# A helical minibinder against an SCP2 domain-containing protein

The starting design is an 87-residue helical minibinder that sits against helices, strands and loops of its target, an SCP2 domain-containing protein from Pseudomonadota.

Target sequence, possibly one domain of the protein: MPSATDLIQQLPTAFDAAAAAGTECTIQFNVSEPMHLLIRNGHCEAKRGSAASPDVSLTMDDADFVALMTGELNGMSAFMTGKLTVDGDLMLAQRLTQWFEAGKLG

Starting binder: SNFFKRNGGGLAEFLKARKVYKKMVELAKRVAEEGDEEALKELEKLINTPDYKEMIEAAKQVRKEAKSPEEAIERGEEFAKELLKEQ

Co-folded model of the target and the binder:
């Protein structure tokens, strides 16, 4: 089973630049080892640590995050049950699900 | 829920959490099933209210008492079921 850190580091390779065209944002993942994504000009980079001013922050336990990324946990279900909490731009968080192919992770 | 009873909170705090949670589920369903952008905007407003944040803190506390990740998942699901119960 890949770790939450492993999956976040793989996100750039699953990034669909065409789906995210024109969007520039910073996405914070508050898992056990915090990480963030920088998305700019059709590029996506994963960075360790906390960003100073993320556009949206997603908080989950590591096991829930892994289940979410592998398709075992539905994102809306995770949100409704409190397994996923979102701070900031909720609309960005919803659009984000369209920028990454879940089948290309892991 | 048992969390509110154990911490000296009353029925009022539980009913407030239930009201917020039911509204969140209603909005989330409209977003998921219909792509309802108005519901998404309302949901964004709701998650930023003090009442929603209090409900989320209660859910986090319930999961914090778990001895394993699997138990934390179970506790979170039971908490959500308790808030959705009809009286």
């Amino acid at each position: 089973m890949p770790s939450a850190t492993d999956l976040i580091q793989q996100l750039p390779t699953a990034f669909d630049a065409a789906a995210a065209a024109g969007t520039e944002c910073t996405i914070q993942f508050n898992v056990s080892e915090p990480m963030h994504l920088l998305i700019r000009n059709g590029h996506c980079e994963a960075k360790r640590g906390s960003a100073a001013s993320p556009d949206v922050s997603l908080t989950m336990d590591d096991a829930d995050f892994v289940a979410l990324m592998t398709g075992e946990l539905n994102g809306m279900s995770a949100f409704m049950t409190g397994k996923l909490t979102v701070d900031g731009d909720l609309m960005l968080a919803q659009r984000l699900t369209q920028w990454f192919e879940a089948g290309k992770l892991g | 829920s048992n969390f509110f009873k154990r911490n000296g909170g009353g029925l009022a705090e539980f009913l407030k959490a239930r009201k917020v949670y039911k509204k969140m589920v209603e909005l989330a369903k409209r977003v998921a099933e219909e792509g309802d952008e108005e519901a998404l905007k309302e949901l964004e407003k709701l998650i930023n209210t003090p009442d929603y944040k209090e409900m989320i803190e209660a859910a986090k506390q319930v999961r914090k008492e778990a001895k394993s990740p699997e138990e934390a998942i179970e506790r979170g699901e039971e908490f959500a079921k308790e808030l959705l119960k009809e009286q």

Binder helix 2 lies over the target's Met76, Phe79 and Met80, while helix 3 covers Phe79, Val86, Leu90 and Met91. Helix 4 touches target Thr85, and binder Glu77, on helix 5, forms a salt bridge with target Lys83.

None of these binders was made or assayed; structures and outcomes alike are predictions. Each variant is built on and compared with the baseline, meaning the best design so far.

## Helices 2 and 3 against Met80 and Leu90

The first variant combines I47A and T49E. Binder Ile47, on helix 3, rests against target Val86 and Leu90, whereas Thr49, in the next binder loop, has no steady contact. The pair ranks worse and is dropped. The model cannot place this binder with confidence. Shrinking a hydrophobic side chain is the likelier cause, though the added charge is not tested separately.

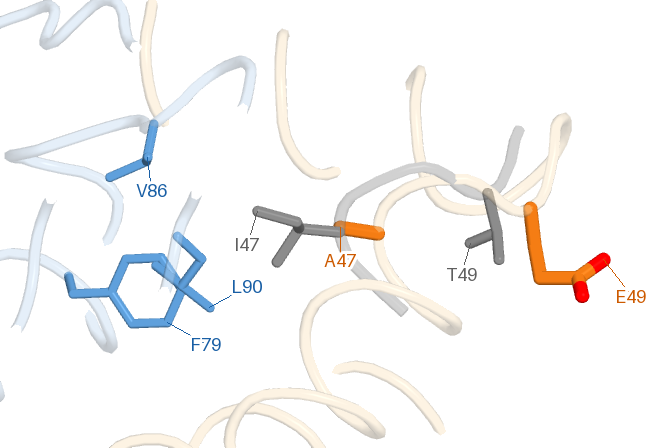
I47A and T49E laid onto the earlier design's pose, with old side chains gray, new ones orange, and target Phe79, Val86 and Leu90 blue. Dashes in these pictures mark polar contacts in a single prediction; the text follows the consensus of the predictions, so the two can differ.

E44V replaces a helix 3 glutamate that leans on target Leu90 and hydrogen-bonds to its backbone, close to the like charge of target Asp89. The edit is expected to hurt, so the baseline stands. No reliable pose emerges, but valine's side chain cannot hydrogen-bond, which may cost more than removing the repulsion gains.

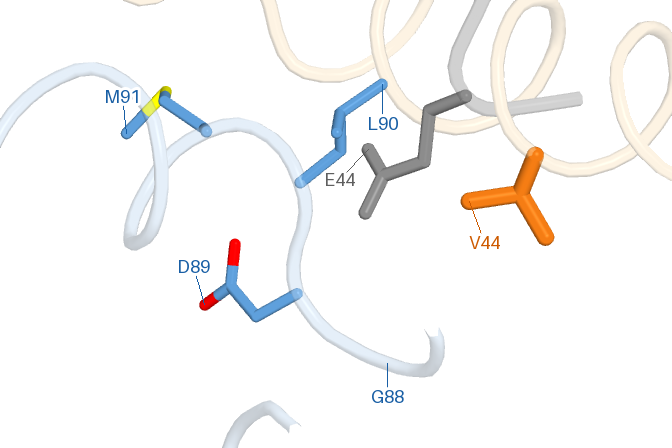
E44V beside target Gly88, Asp89, Leu90 and Met91.

One residue back, L43F alters a leucine that nestles against target Phe79 and Leu90. Predicted affinity decreases, and leucine stays. With no trustworthy placement to inspect, we can only infer that a larger, rigid ring fits this hydrophobic spot poorly.

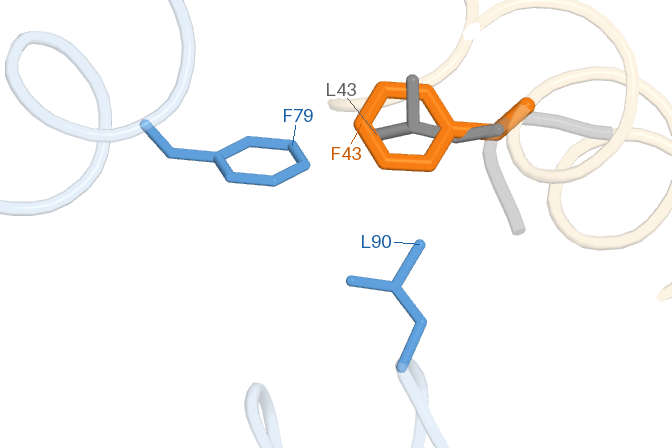
L43F with target Phe79 and Leu90.

Y21D and P69A come together. Binder Tyr21, on helix 2, hydrogen-bonds to the backbone of target Met80; Pro69, on binder helix 5, makes no lasting contact. By the model, this variant is less likely to bind, and it is set aside. Its pose is uncertain. Aspartate has neither tyrosine's reach nor its hydroxyl donor, although losing the proline could also affect the fold.

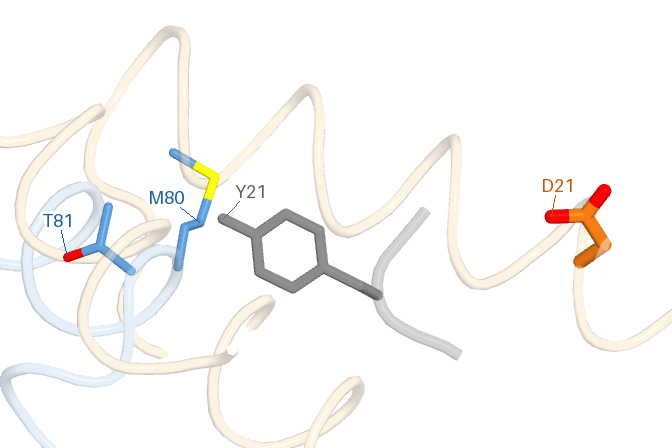
Y21D laid onto the earlier design's pose, near target Met80 and Thr81.

## Around the target's loops

The next variant carries A59R and A80T. Binder Ala59, on helix 4, has no steady partner, and Ala80, on binder helix 5, just grazes target Thr81. It ranks better and becomes the baseline. The new arginine lies against target Gly82 and hydrogen-bonds to its backbone, while the threonine bonds to the backbone of target Thr81.

Elsewhere, binder Lys53 gains a salt bridge to target Asp87, while binder Val31 and Glu77 let go of target Met76 and Lys83, respectively. Polar side chains probably satisfy backbone groups that alanine cannot, but neither edit can be credited alone.

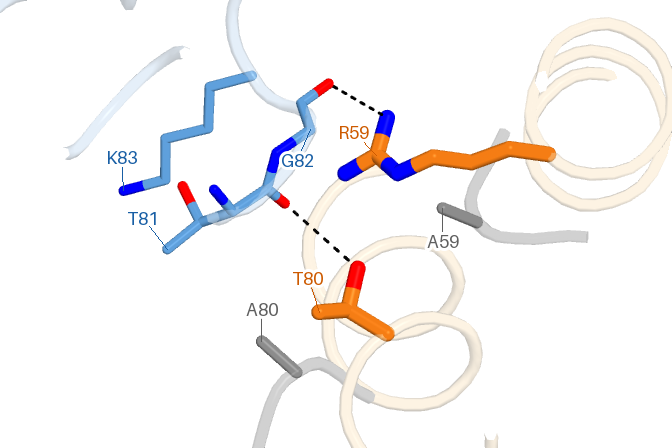
A59R and A80T alongside target Thr81, Gly82 and Lys83.

N48D is paired with M55A. Binder Asn48, on helix 3, hydrogen-bonds to the backbone of target Gly88, and binder Met55, on helix 4, has no consistent target contact. These edits are expected to hurt and are not kept. The model finds no convincing pose. Aspartate lacks the amide donor and would put negative charge near target Asp87 and Asp89; trimming the methionine might also loosen the binder's own packing.

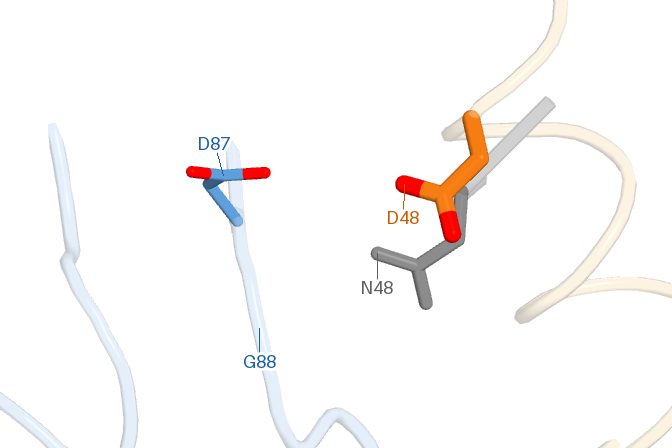
N48D next to target Asp87 and Gly88.

On helix 5, I73R changes an isoleucine that only brushes target Asp61. Predicted affinity increases, and the edit is carried forward. The arginine merely skims target Ala63, so direct contacts do not explain the gain. A positive charge may simply suit the neighborhood of target Asp61 and Asp64.

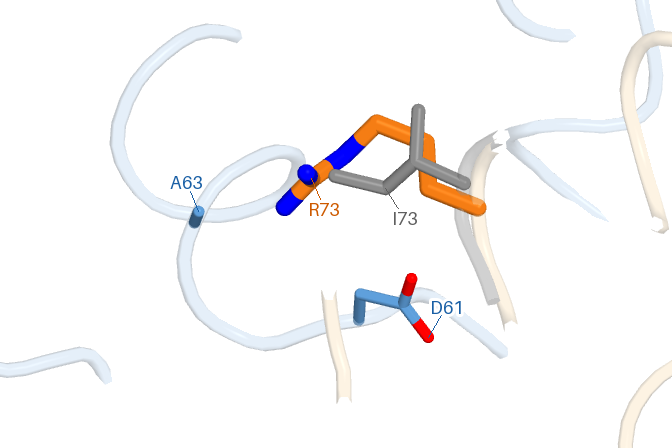
I73R near target Asp61 and Ala63.

## Helix 4 and its neighbors, facing Phe79 and Thr85

I56Q swaps out the helix 4 isoleucine that lies on Thr85, in a target strand. The ranking is essentially unchanged, and the baseline keeps isoleucine. Glutamine rests on the same threonine, suggesting that this contact does not require a hydrophobic residue.

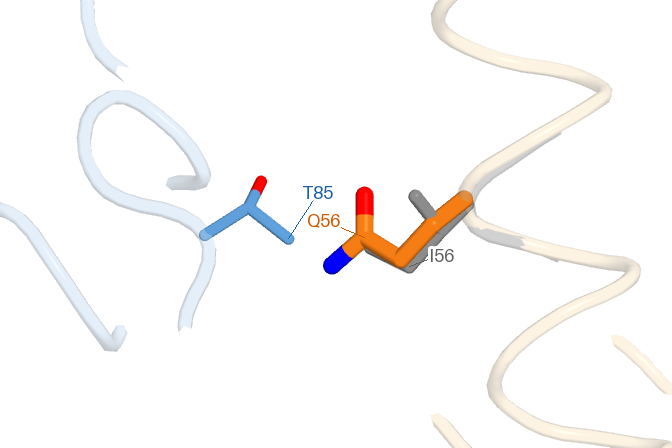
I56Q opposite target Thr85.

Y52W enlarges a helix 4 tyrosine that makes only glancing contact with target Phe79. The variant ranks far worse and is discarded. Tryptophan has no steady target contact, and helix 3 suffers too: binder Lys41 leaves target Met91, binder Glu44 loses a hydrogen bond to that residue's backbone, and binder Ile47 leaves target Phe79. The bulkier ring plausibly disturbs how the neighboring helix sits.

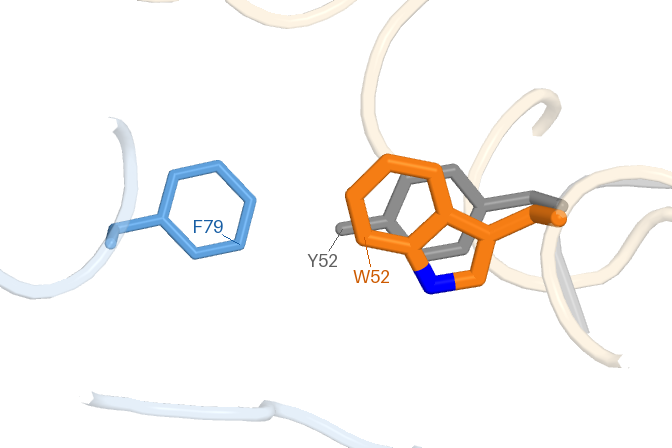
Y52W with target Phe79.

Another variant combines I47A with Y52W. In the baseline, binder Ile47 touches target Phe79, Val86 and Leu90, with binder Tyr52 at the fringe of Phe79. The model finds this combination far less likely to bind, and neither edit is retained. There is no dependable pose. The smaller residue evidently does not rescue tryptophan, but since Y52W alone is already very costly, alanine's share is unclear.

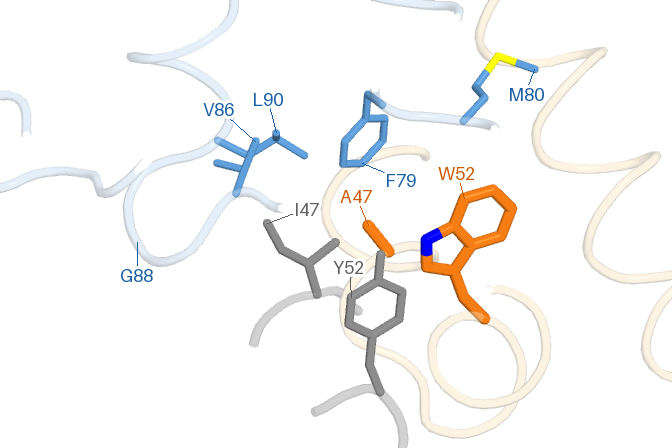
I47A and Y52W among target Phe79, Met80, Val86, Gly88 and Leu90.

Y21S and R59A alter two residues that hydrogen-bond to the target's backbone: binder Tyr21 at target Met80, and binder Arg59 at target Gly82, which it also lies against. Predicted affinity decreases sharply, leaving the baseline as it is. The binder cannot be confidently positioned. Both replacements are probably too short to span these gaps, and alanine has no polar side-chain group, though their effects cannot be separated.

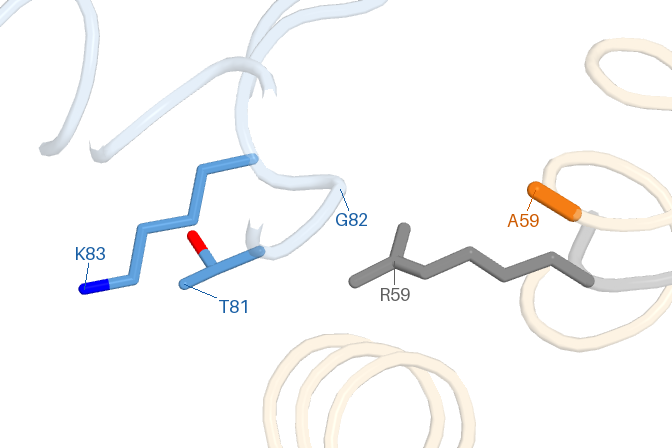
R59A laid onto the earlier design's pose, by target Thr81, Gly82 and Lys83.

I56S returns to the isoleucine on target Thr85. It is expected to make little difference and is not adopted. Serine hardly reaches the threonine, binder Arg59 moves its hydrogen bond from target Gly82 to Thr85, and binder Lys53 loses its salt bridge with target Asp87. The gains and losses may roughly cancel.

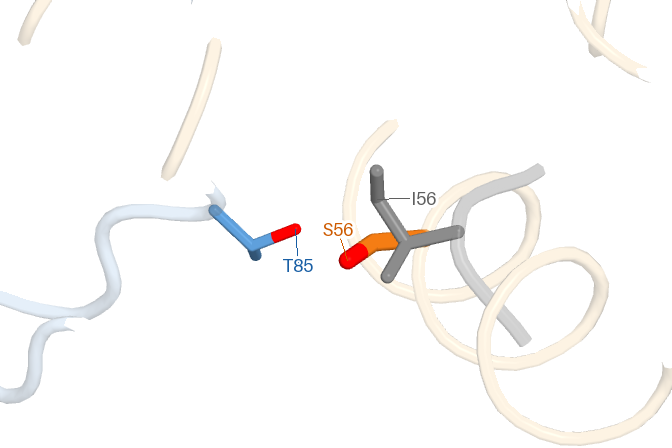
I56S beside target Thr85.

I56V shortens that same isoleucine, still on target Thr85, by one carbon. This variant ranks better and takes over as the baseline. Valine keeps the packing, binder Arg59 again trades its bond to target Gly82 for one to Thr85, and binder Thr80 loses its bond to target Thr81. Valine may leave room for the arginine while preserving the packing and salt bridge that the serine variant gives up.

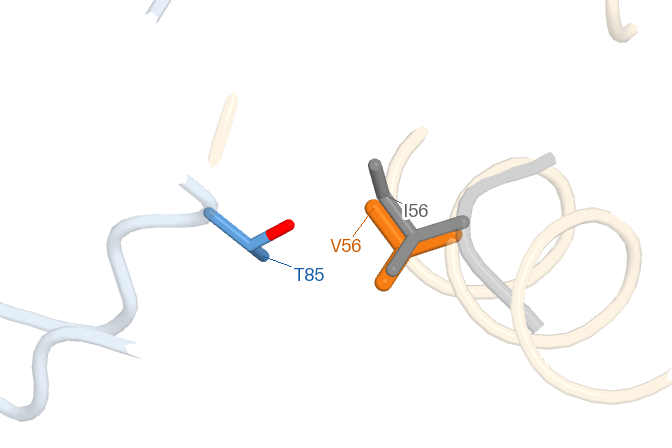
I56V with target Thr85.

## The hydrophobic face from Phe79 to Met91

M24V replaces a helix 2 methionine that spans target Phe79 and Met80. It is expected to hurt badly, so methionine remains. Valine reaches only Phe79, and the hydrogen bonds from binder Glu44 to the target's Met91 backbone and from binder Arg59 to target Thr85 disappear. A long, flexible side chain seems to help seat the wider interface in a way that a short, branched one cannot.

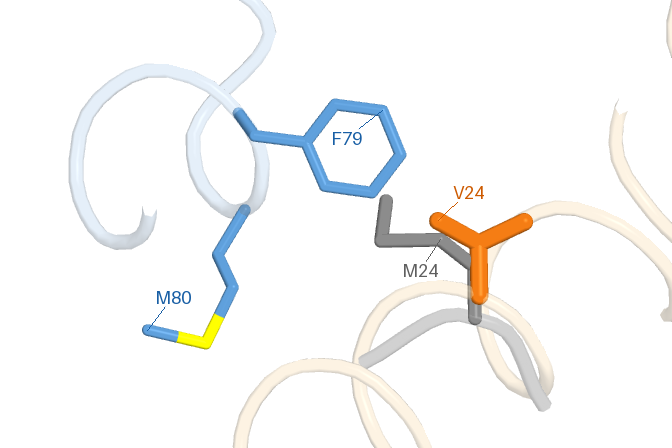
M24V against target Phe79 and Met80.

V25I arrives with E44N. Binder Val25, on helix 2, scarcely meets target Met80. Binder Glu44 rests on target Leu90 and hydrogen-bonds to the backbone there and at Met91, still near target Asp89. By the model, the variant is more likely to bind, and both edits join the baseline.

Isoleucine now packs against target Met80. Asparagine keeps the bond to target Leu90 and lies against both Leu90 and Met91, although binder Ile47 loses touch with Leu90. Extra hydrophobic reach may help, as may a neutral amide that removes repulsion yet, unlike valine in E44V, still hydrogen-bonds. Neither edit is tested alone.

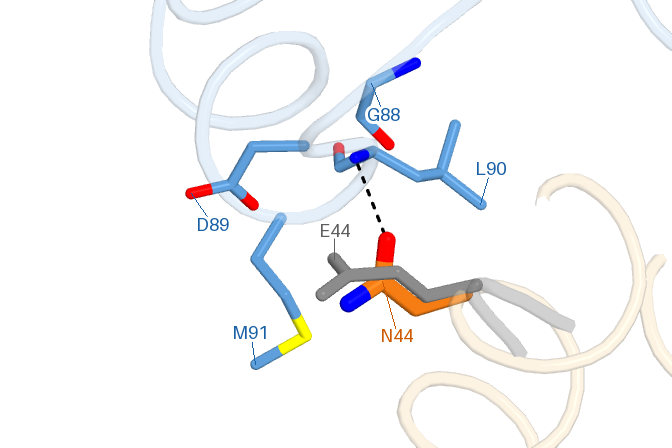
E44N alongside target Gly88, Asp89, Leu90 and Met91.

I47Y is combined with R73H. Here binder Ile47 touches target Phe79 and Val86, while binder Arg73 has a salt bridge to target Asp64 and sits near the like charge of target Lys83. The pair ranks far worse and is dropped. Tyrosine keeps the isoleucine's partners, but histidine only grazes target Asp61, Ala63 and Asp64.

Binder Val31 and Leu40 lose target Met76 and Gln94, respectively, and binder Asn44 loses its backbone hydrogen bond. New contacts from binder Tyr21 to target Met80 and binder Glu77 to target Lys83 do not compensate. Crowding by tyrosine, the missing arginine charge, or both could be responsible.

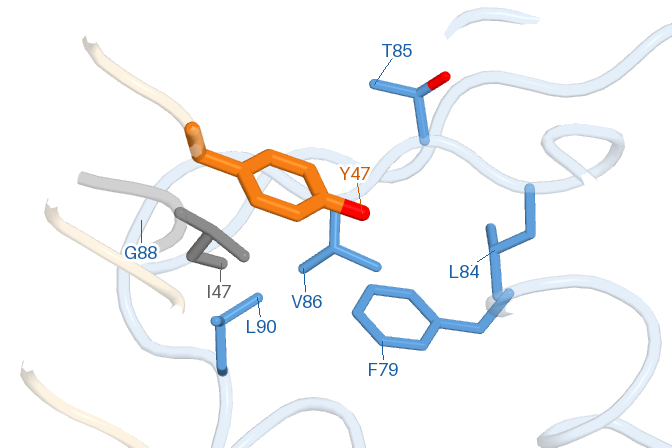
I47Y among target Phe79, Leu84, Thr85, Val86, Gly88 and Leu90.

## The interface as a whole

The best design carries V25I, E44N, I56V, A59R, I73R and A80T. It ranks far better than the start, and its interface is confidently predicted.

Final binder: SNFFKRNGGGLAEFLKARKVYKKMIELAKRVAEEGDEEALKELNKLINTPDYKEMVEARKQVRKEAKSPEEARERGEEFTKELLKEQ

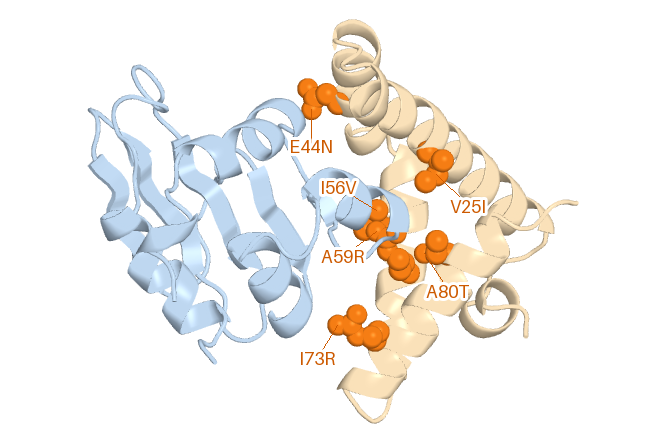
The whole final complex, with the target pale blue, the binder pale orange, and side chains that differ from the start as orange spheres.

The predictions favor closely fitted hydrophobic side chains over the target's Met76, Phe79, Met80, Val86, Leu90 and Met91. On the binder, that means a long methionine at 24 and aliphatic residues at 25, 43 and 47, surrounded by Ala28, Val31, Ala32 and Leu40.

Around that patch, they favor hydrogen bonds from binder Tyr21, Asn44 and Asn48 to the target's backbone, and from binder Arg59 to target Thr85. Binder position 56 is tolerant, with valine the best of those tried. Positive charge appears to suit the acidic edge, where binder Arg63 and Arg73 pair with target Asp61 and Asp64.

The clearest things to avoid in the binder, each tested alone, are valine at 24 or 44, phenylalanine at 43 and tryptophan at 52. With less certainty, because the edits come in pairs, the predictions also disfavor shrinking or enlarging residue 47, shortening 21 or 59, placing an acid at 48, and giving up the arginine at 73.